# Design review: a minibinder against alkylmercury lyase

The target was alkylmercury lyase from Arthrobacter, possibly a single domain of the protein. The site of interest lay entirely in loops and mixed polar and nonpolar residues.

Target sequence: MIELLIINDCPNSAPAKDLFLRALALEGLDPRSLAVKVIENDDDAAAADFHGSPSFVMDGQDLFPATGEPAVSCRVYATETGLAGLPELDVLRRAIRAA

Starting minibinder, 94 residues: NNAFGETPEDAILIIKYLINQAFKPDLELKWYKNLVKSQLKRIYKRVFPDSKEVKELIEEINEVLDDPSLSDEEKKEEVIELLEELIEVAEEMQ

The predicted pose of the binder on its target:
């Protein structure tokens, strides 16, 4: 099960979907298996172990494990060029392969 | 692996990122407030859990963000100043 967890008010939601679809295709997985789920409140975030938008989830596991409390907020990723709202494509592809 | 955000150096990078986000022209204050509060809470708990000085600065930042008498622009300006002060504190703790 492949899921993208987002909040509607996060500016990175559409780019995150495009990124995940592209990474799945490059790793030989069916991109049509991607489900997009919207997190609307703290209870949903806790139930999903959601640590901010976007979260990339395979088989119930966040591809980028985080510590701390689940939160309805925008997420920060570390990249080679600095901090960003999305991971780099090659990093996401490696996380998919390790899952 | 995702060990980022556990050192004073990482905390400084995150704080600089928060300052830069204040300048984005289409960033709503509600979104910026949520980002700042959540990231500073994480920094305190993970990097500076025993620092009274860090805790007090974060409380001041939260008070500014929640102050109904300030405009969105005034909040951003004051938060930037406090975030710059927080960087100085974090640099002293390296």
């Amino acid at each position: 099960m492949i899921e993208l967890l987002i909040i509607n008010d996060c500016p990175n939601s559409a780019p995150a979907k495009d990124l995940f679809l592209r990474a799945l295709a490059l790793e030989g997985l069916d991109p049509r298996s991607l489900a997009v789920k919207v997190i609307e409140n703290d209870d949903d975030a806790a139930a999903a172990d959601f640590h901010g938008s976007p979260s990339f989830v395979m088989d119930g596991q966040d591809l980028f494990p985080a510590t701390g409390e689940p939160a309805v907020s925008c997420r920060v990723y570390a990249t080679e060029t600095g901090l960003a709202g999305l991971p780099e494509l090659d990093v996401l592809r490696r996380a998919i392969r390790a899952a | 692996n995702n060990a980022f955000g556990e050192t004073p150096e990482d905390a400084i990078l995150i704080i600089k990122y928060l300052i830069n986000q204040a300048f984005k022209p289409d960033l709503e204050l509600k979104w910026y407030k949520n980002l700042v509060k959540s990231q500073l809470k994480r920094i305190y708990k993970r990097v500076f859990p025993d620092s009274k000085e860090v805790k007090e600065l974060i409380e001041e930042i939260n008070e500014v963000l929640d102050d109904p008498s300030l405009s969105d622009e005034e909040k951003k300006e004051e938060v930037i100043e406090l975030l710059e002060e927080l960087i100085e504190v974090a640099e002293e703790m390296q």

All structures and binding outcomes here were computed, and none was measured. Each design was built from and compared with the best one so far, called the baseline. The first baseline was the starting binder, which could not be placed reliably on the target. Changes always refer to binder positions.

## 1. Positions 4 and 17

With F to L at position 4 and Y to F at position 17, the predicted interaction with the target suffered. The changes removed an aromatic ring from a binder loop and a hydroxyl from helix 1. Neither version had a dependable pose, so contacts could not explain the loss.

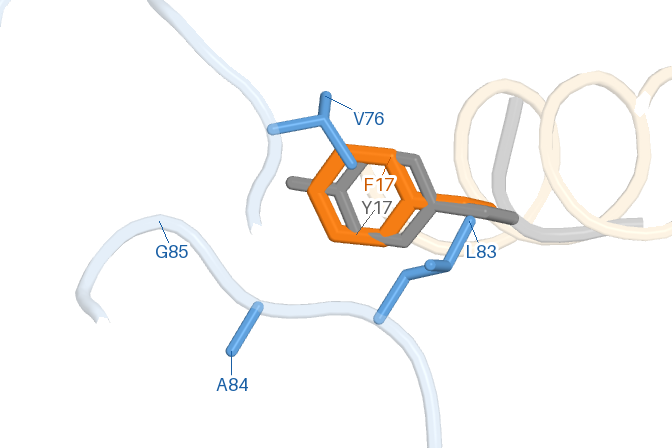
Y to F at position 17 with target V76, L83, A84 and G85, showing the old side chain in gray, the new one in orange and target residues in blue. In every panel, a dashed line is a polar contact in that particular model; the text follows the consensus of the predictions, so the two can differ.

## 2. Positions 13, 35 and 41

My guess from the modelling was that L to I at position 13, L to V at position 35 and K to H at position 41 weakened binding. Placement remained uncertain. Isoleucine in helix 1 and valine in helix 2 are both beta-branched and may have suited a helix less well than leucine.

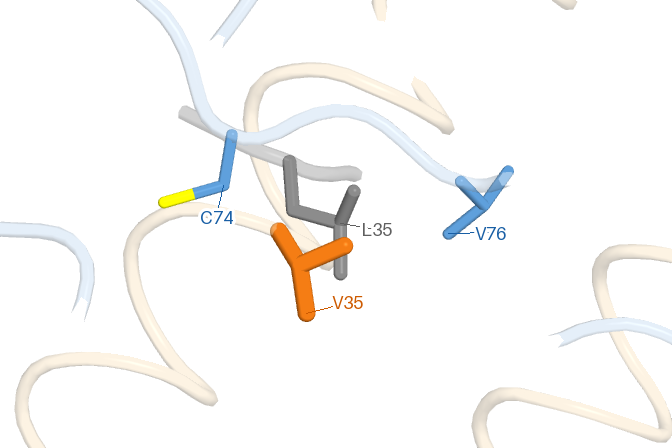
L to V at position 35, with target C74 and V76.

## 3. Positions 17, 31 and 34

Changing Y to T at position 17, W to M at position 31 and N to F at position 34 hurt predicted binding. Helix 1 lost a ring, and aromatic bulk moved about a turn along helix 2. No trustworthy interface emerged to interpret.

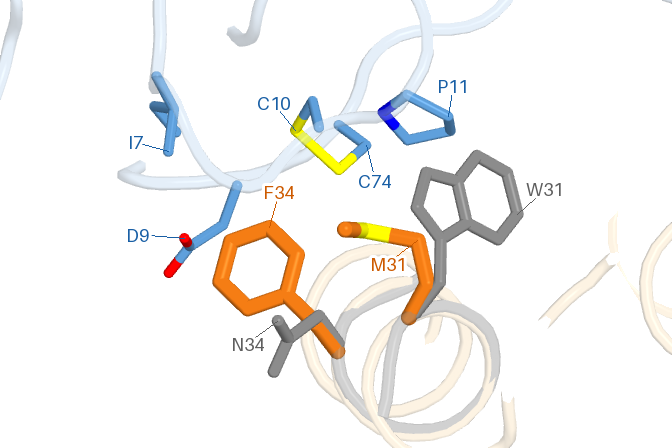
N to F at position 34 and W to M at position 31, with target D9, C10, P11 and C74 and the old binder overlaid on the new pose.

## 4. Positions 17 and 42

Under Y to R at position 17 and R to T at position 42, the computed affinity moved downward. In effect, a positive charge passed from helix 2 to helix 1, and the binder still had no settled position.

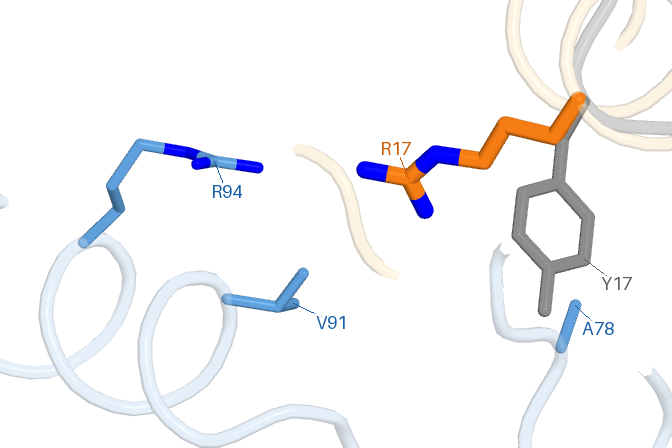
Y to R at position 17, with target A78, V91 and R94 and the old binder overlaid on the new pose.

## 5. Positions 13, 17 and 41

What L to V at position 13, Y to V at position 17 and K to I at position 41 did to predicted binding was reduce it. All three put beta-branched side chains into helices, a possible cost, but the pose was too uncertain to offer an explanation.

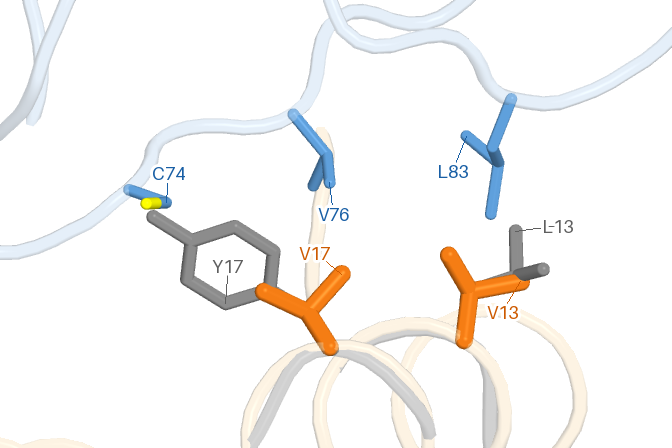
Y to V at position 17 and L to V at position 13, with target C74, V76 and L83 and the old binder overlaid on the new pose.

## 6. Positions 17 and 46

With Y to N at position 17 and R to K at position 46 engineered in, the target was expected to find the binder a looser partner. A small amide replaced the ring on helix 1, while helix 2 kept its charge. There were again no reliable contacts to read, and the starting binder remained the baseline.

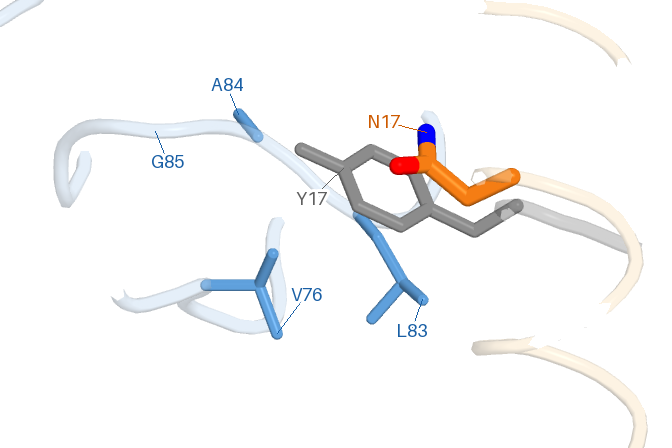
Y to N at position 17, with target V76, L83, A84 and G85.

## 7. Positions 35 and 39

With L to M at position 35 and Q to L at position 39, the predicted interaction benefited, and this design became the baseline. The binder now took a defined pose. On helix 2, M35 lay against target P11 and C74, and binder L39 also met target C74.

A turn apart, the flexible methionine and the leucine plausibly formed a continuous nonpolar patch for the proline and cysteine. Because the changes came together, this design credited neither alone.

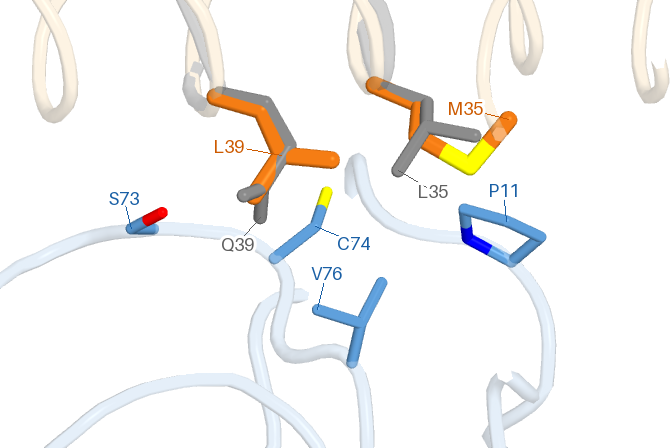
L to M at position 35 and Q to L at position 39, with target P11, S73, C74 and V76 and the old binder overlaid on the new pose.

## 8. Positions 39 and 92

My reading of the prediction was that L to Q at position 39 and E to K at position 92 weakened binding. Where leucine had rested against target C74, glutamine hydrogen-bonded to that residue's backbone and touched target V76. Binder position 92, on helix 4, had no persistent contact in either form.

The pose also shifted. Binder F4 reached target A78, binder K30 formed a salt bridge with target D9, and binder R46 hydrogen-bonded to target T67. However, binder N34 lost its packing and backbone hydrogen bond with target D9, and binder M35 left target P11. The new contacts apparently did not repay those losses. A pose did survive without L39, which suggested that M35 helped to seat the binder.

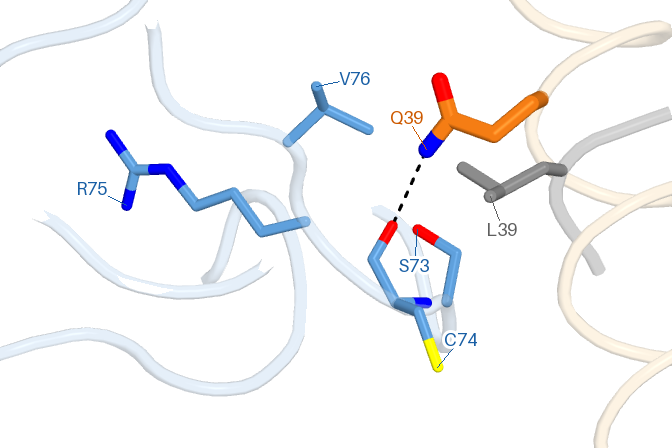
L to Q at position 39, with target S73, C74, R75 and V76.

## 9. Positions 39 and 42

Changing L to H at position 39 and R to M at position 42 hurt predicted binding badly, and the defined pose was lost. Binder R42 had hydrogen-bonded to the backbone of target H51 and leaned on target A71. Methionine's side chain cannot donate that bond, and histidine brought a polar ring to the position that had covered target C74. Either change could have been responsible.

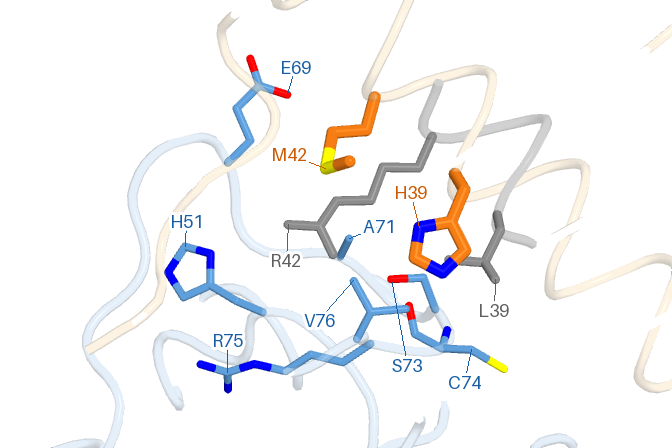
L to H at position 39 and R to M at position 42, with target H51, E69, A71 and C74.

## 10. Positions 4, 17 and 27

Under F to S at position 4, Y to N at position 17 and L to Y at position 27, the computed affinity fell sharply, and placement became unreliable. Binder F4 and Y17 had both covered target V76 and L83, with Y17 also reaching target A84. Binder L27, in a loop, had only grazed target P11. Swapping both rings for small polar groups probably left the target's valine and leucine poorly covered, though the bulkier residue at position 27 may have contributed.

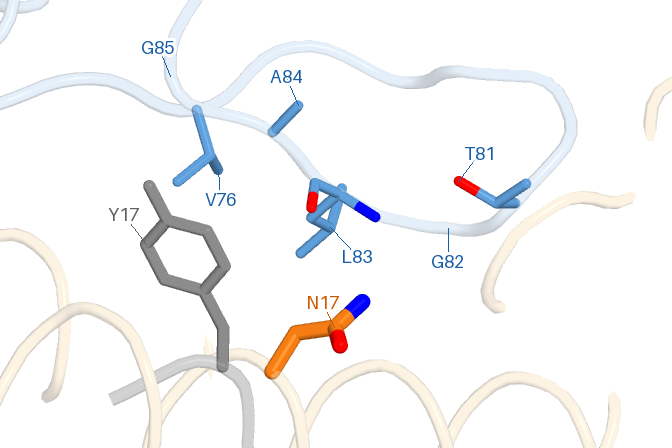
Y to N at position 17, with target V76, T81, G82, L83, A84 and G85.

## 11. Positions 4, 14 and 38

The effect of F to A at position 4, I to F at position 14 and S to I at position 38 was to reduce predicted binding greatly. No dependable pose remained. Binder S38 had hydrogen-bonded to the backbone of target C74, a role for which isoleucine lacks the hydroxyl and may be too large. Alanine also gave up the ring against target V76 and L83, while phenylalanine added bulk where binder I14 had just brushed them.

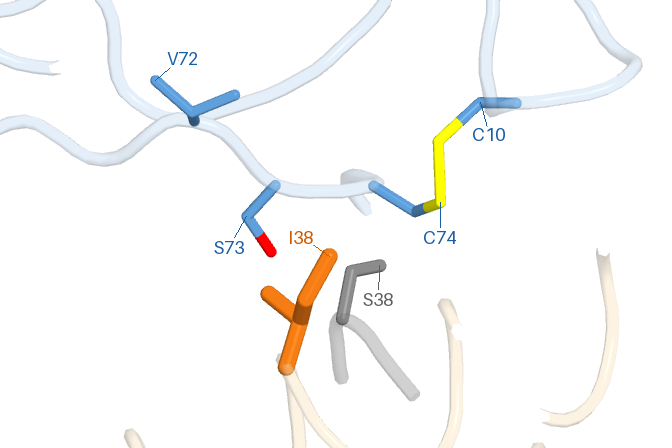
S to I at position 38, with target C10, V72, S73 and C74.

## 12. Positions 11, 13 and 31

With A to S at position 11, L to E at position 13 and W to E at position 31 built in, the binder was predicted to be a far tighter partner. This design became the baseline.

Binder W31 had contacted target P11, whereas E31 lay against both target C10 and P11. On helix 1, position 11 still had no lasting contact, and position 13 still only skimmed target L83. Elsewhere, binder E6 gained a hydrogen bond to target T67, as did binder S38 to target S73. Binder N34 lost its bond to the backbone of target D9, and binder R46 came away from target E69.

The slimmer glutamate may have let helix 2 settle more favorably against the target loops. No change was isolated, however, and these modest rearrangements did not fully explain so large a gain.

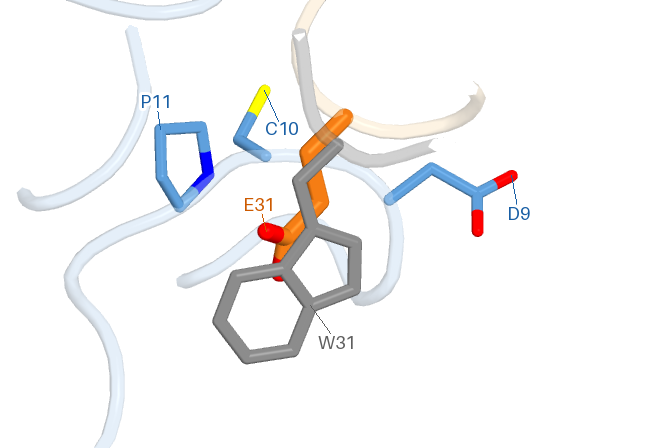
W to E at position 31, with target D9, C10 and P11.

## 13. Positions 27 and 39

With L to V at position 27 and L to Y at position 39, the modelled interaction suffered severely, and the binder lost its clear placement. Binder L27 had been resting on target P11, and binder L39 on target C74. Valine may have been too short for the first contact, or tyrosine too bulky for the second.

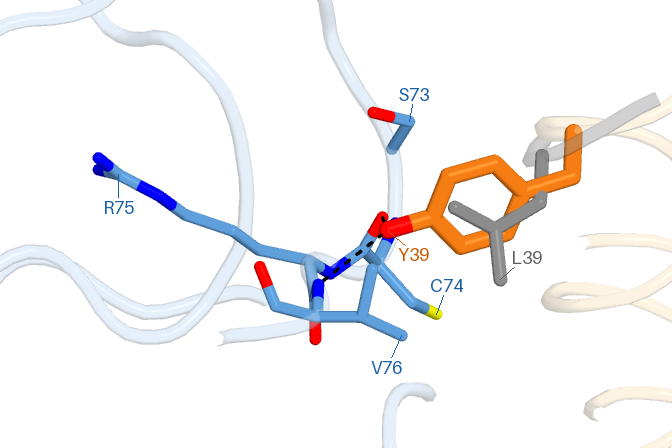
L to Y at position 39, with target S73, C74, R75 and V76.

## 14. Positions 14, 31 and 39

My guess from the computation was that I to V at position 14, E to F at position 31 and L to V at position 39 weakened binding greatly. The pose became uncertain. Binder I14 had been only marginally in touch with target L83. Phenylalanine replaced the glutamate against target C10 and P11, although tryptophan there had earlier allowed a pose. That cast some suspicion on binder V39, which was nonpolar but perhaps too short to reach target C74.

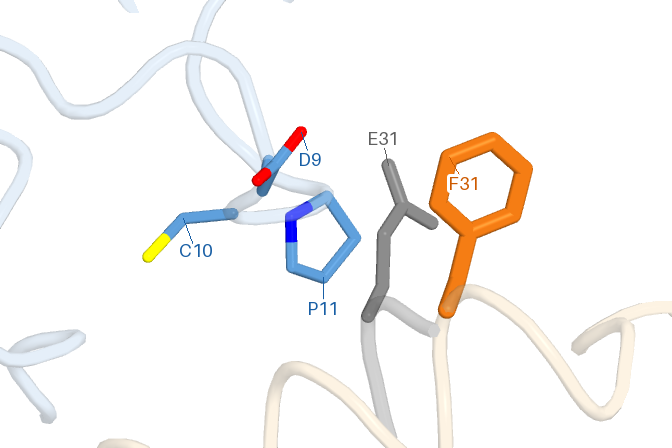
E to F at position 31, with target D9, C10 and P11.

## 15. Positions 4, 34 and 38

Changing F to L at position 4, N to V at position 34 and S to N at position 38 hurt expected binding severely and left no reliable pose. Binder F4 had contacted target L83, and binder N34 had met target D9 and C74. Binder S38 had nestled against target S73, hydrogen-bonding to it and to the backbone of target C74. Both polar and nonpolar replacements for this serine had now accompanied large losses, hinting that its small size mattered.

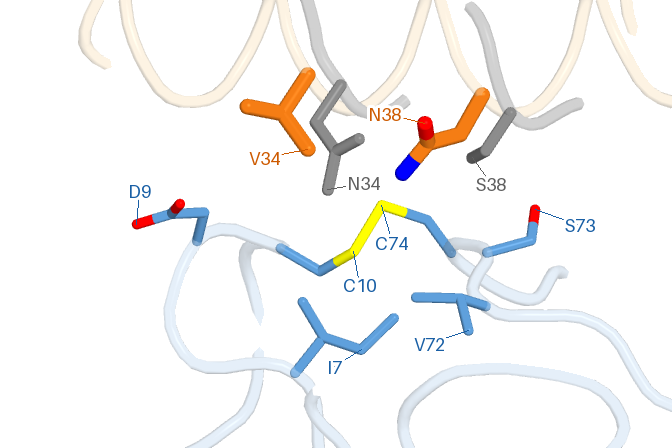
S to N at position 38 and N to V at position 34, with target D9, C10, S73 and C74.

## 16. Positions 6, 13 and 46

Under E to N at position 6, E to Y at position 13 and R to W at position 46, the predicted affinity dropped steeply. In its loop, binder N6 lost the hydrogen bond that E6 had made to target T67, perhaps for lack of reach or charge. Binder Y13 still only grazed target L83. Binder R46 had lightly touched target T67, whereas W46 lay against target G68, a contact that apparently did not compensate.

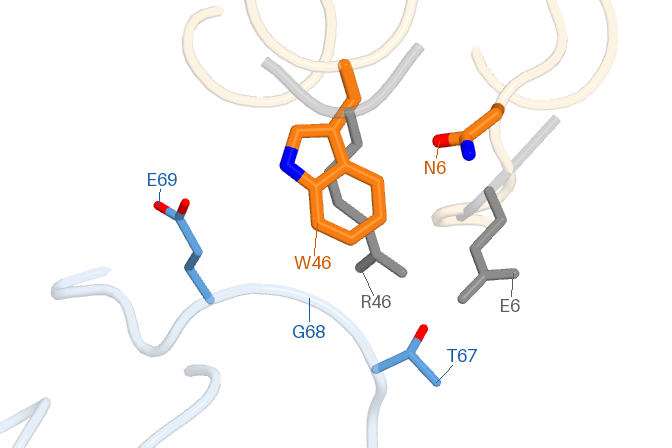
R to W at position 46 and E to N at position 6, with target T67, G68 and E69.

## The resulting binder

Design 12 was the best overall, with a confidently modelled interface and far better predicted binding than the start. It carried A to S at position 11, L to E at position 13, W to E at position 31, L to M at position 35 and Q to L at position 39.

Final sequence: NNAFGETPEDSIEIIKYLINQAFKPDLELKEYKNMVKSLLKRIYKRVFPDSKEVKELIEEINEVLDDPSLSDEEKKEEVIELLEELIEVAEEMQ

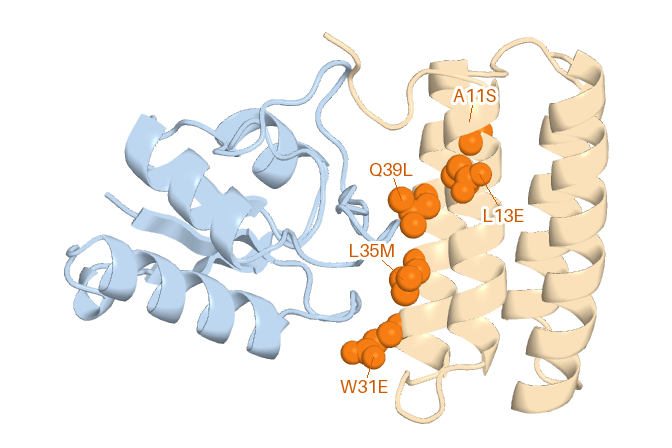
The final complex, with the target in pale blue, the binder in pale orange and side chains that differ from the start as orange spheres.

## What this target wants

Every design combined changes, so preferences at single positions remained inferences. The predictions favored a closely fitted helix 2, with nonpolar M35 and L39 against target C74 and a small hydroxyl, S38, bonding to target S73 and the C74 backbone. Binder L27, E31 and N34 covered the target loop from D9 to P11 without aromatic bulk. Binder R42 supplied a long hydrogen-bond donor for target H51 and the backbone of target E69.

Outside that helix, the predictions favored aromatic binder residues F4 and Y17 over target L83, with the tyrosine also covering target V76 and A84 and bonding to the backbone of target G85. Binder E6 provided an acceptor for target T67.

They disfavored designs with small polar residues at binder positions 4 and 17, larger residues at 38, or polar, aromatic or shorter residues at 39, as well as those that gave up the hydrogen bonds of binder E6 or R42.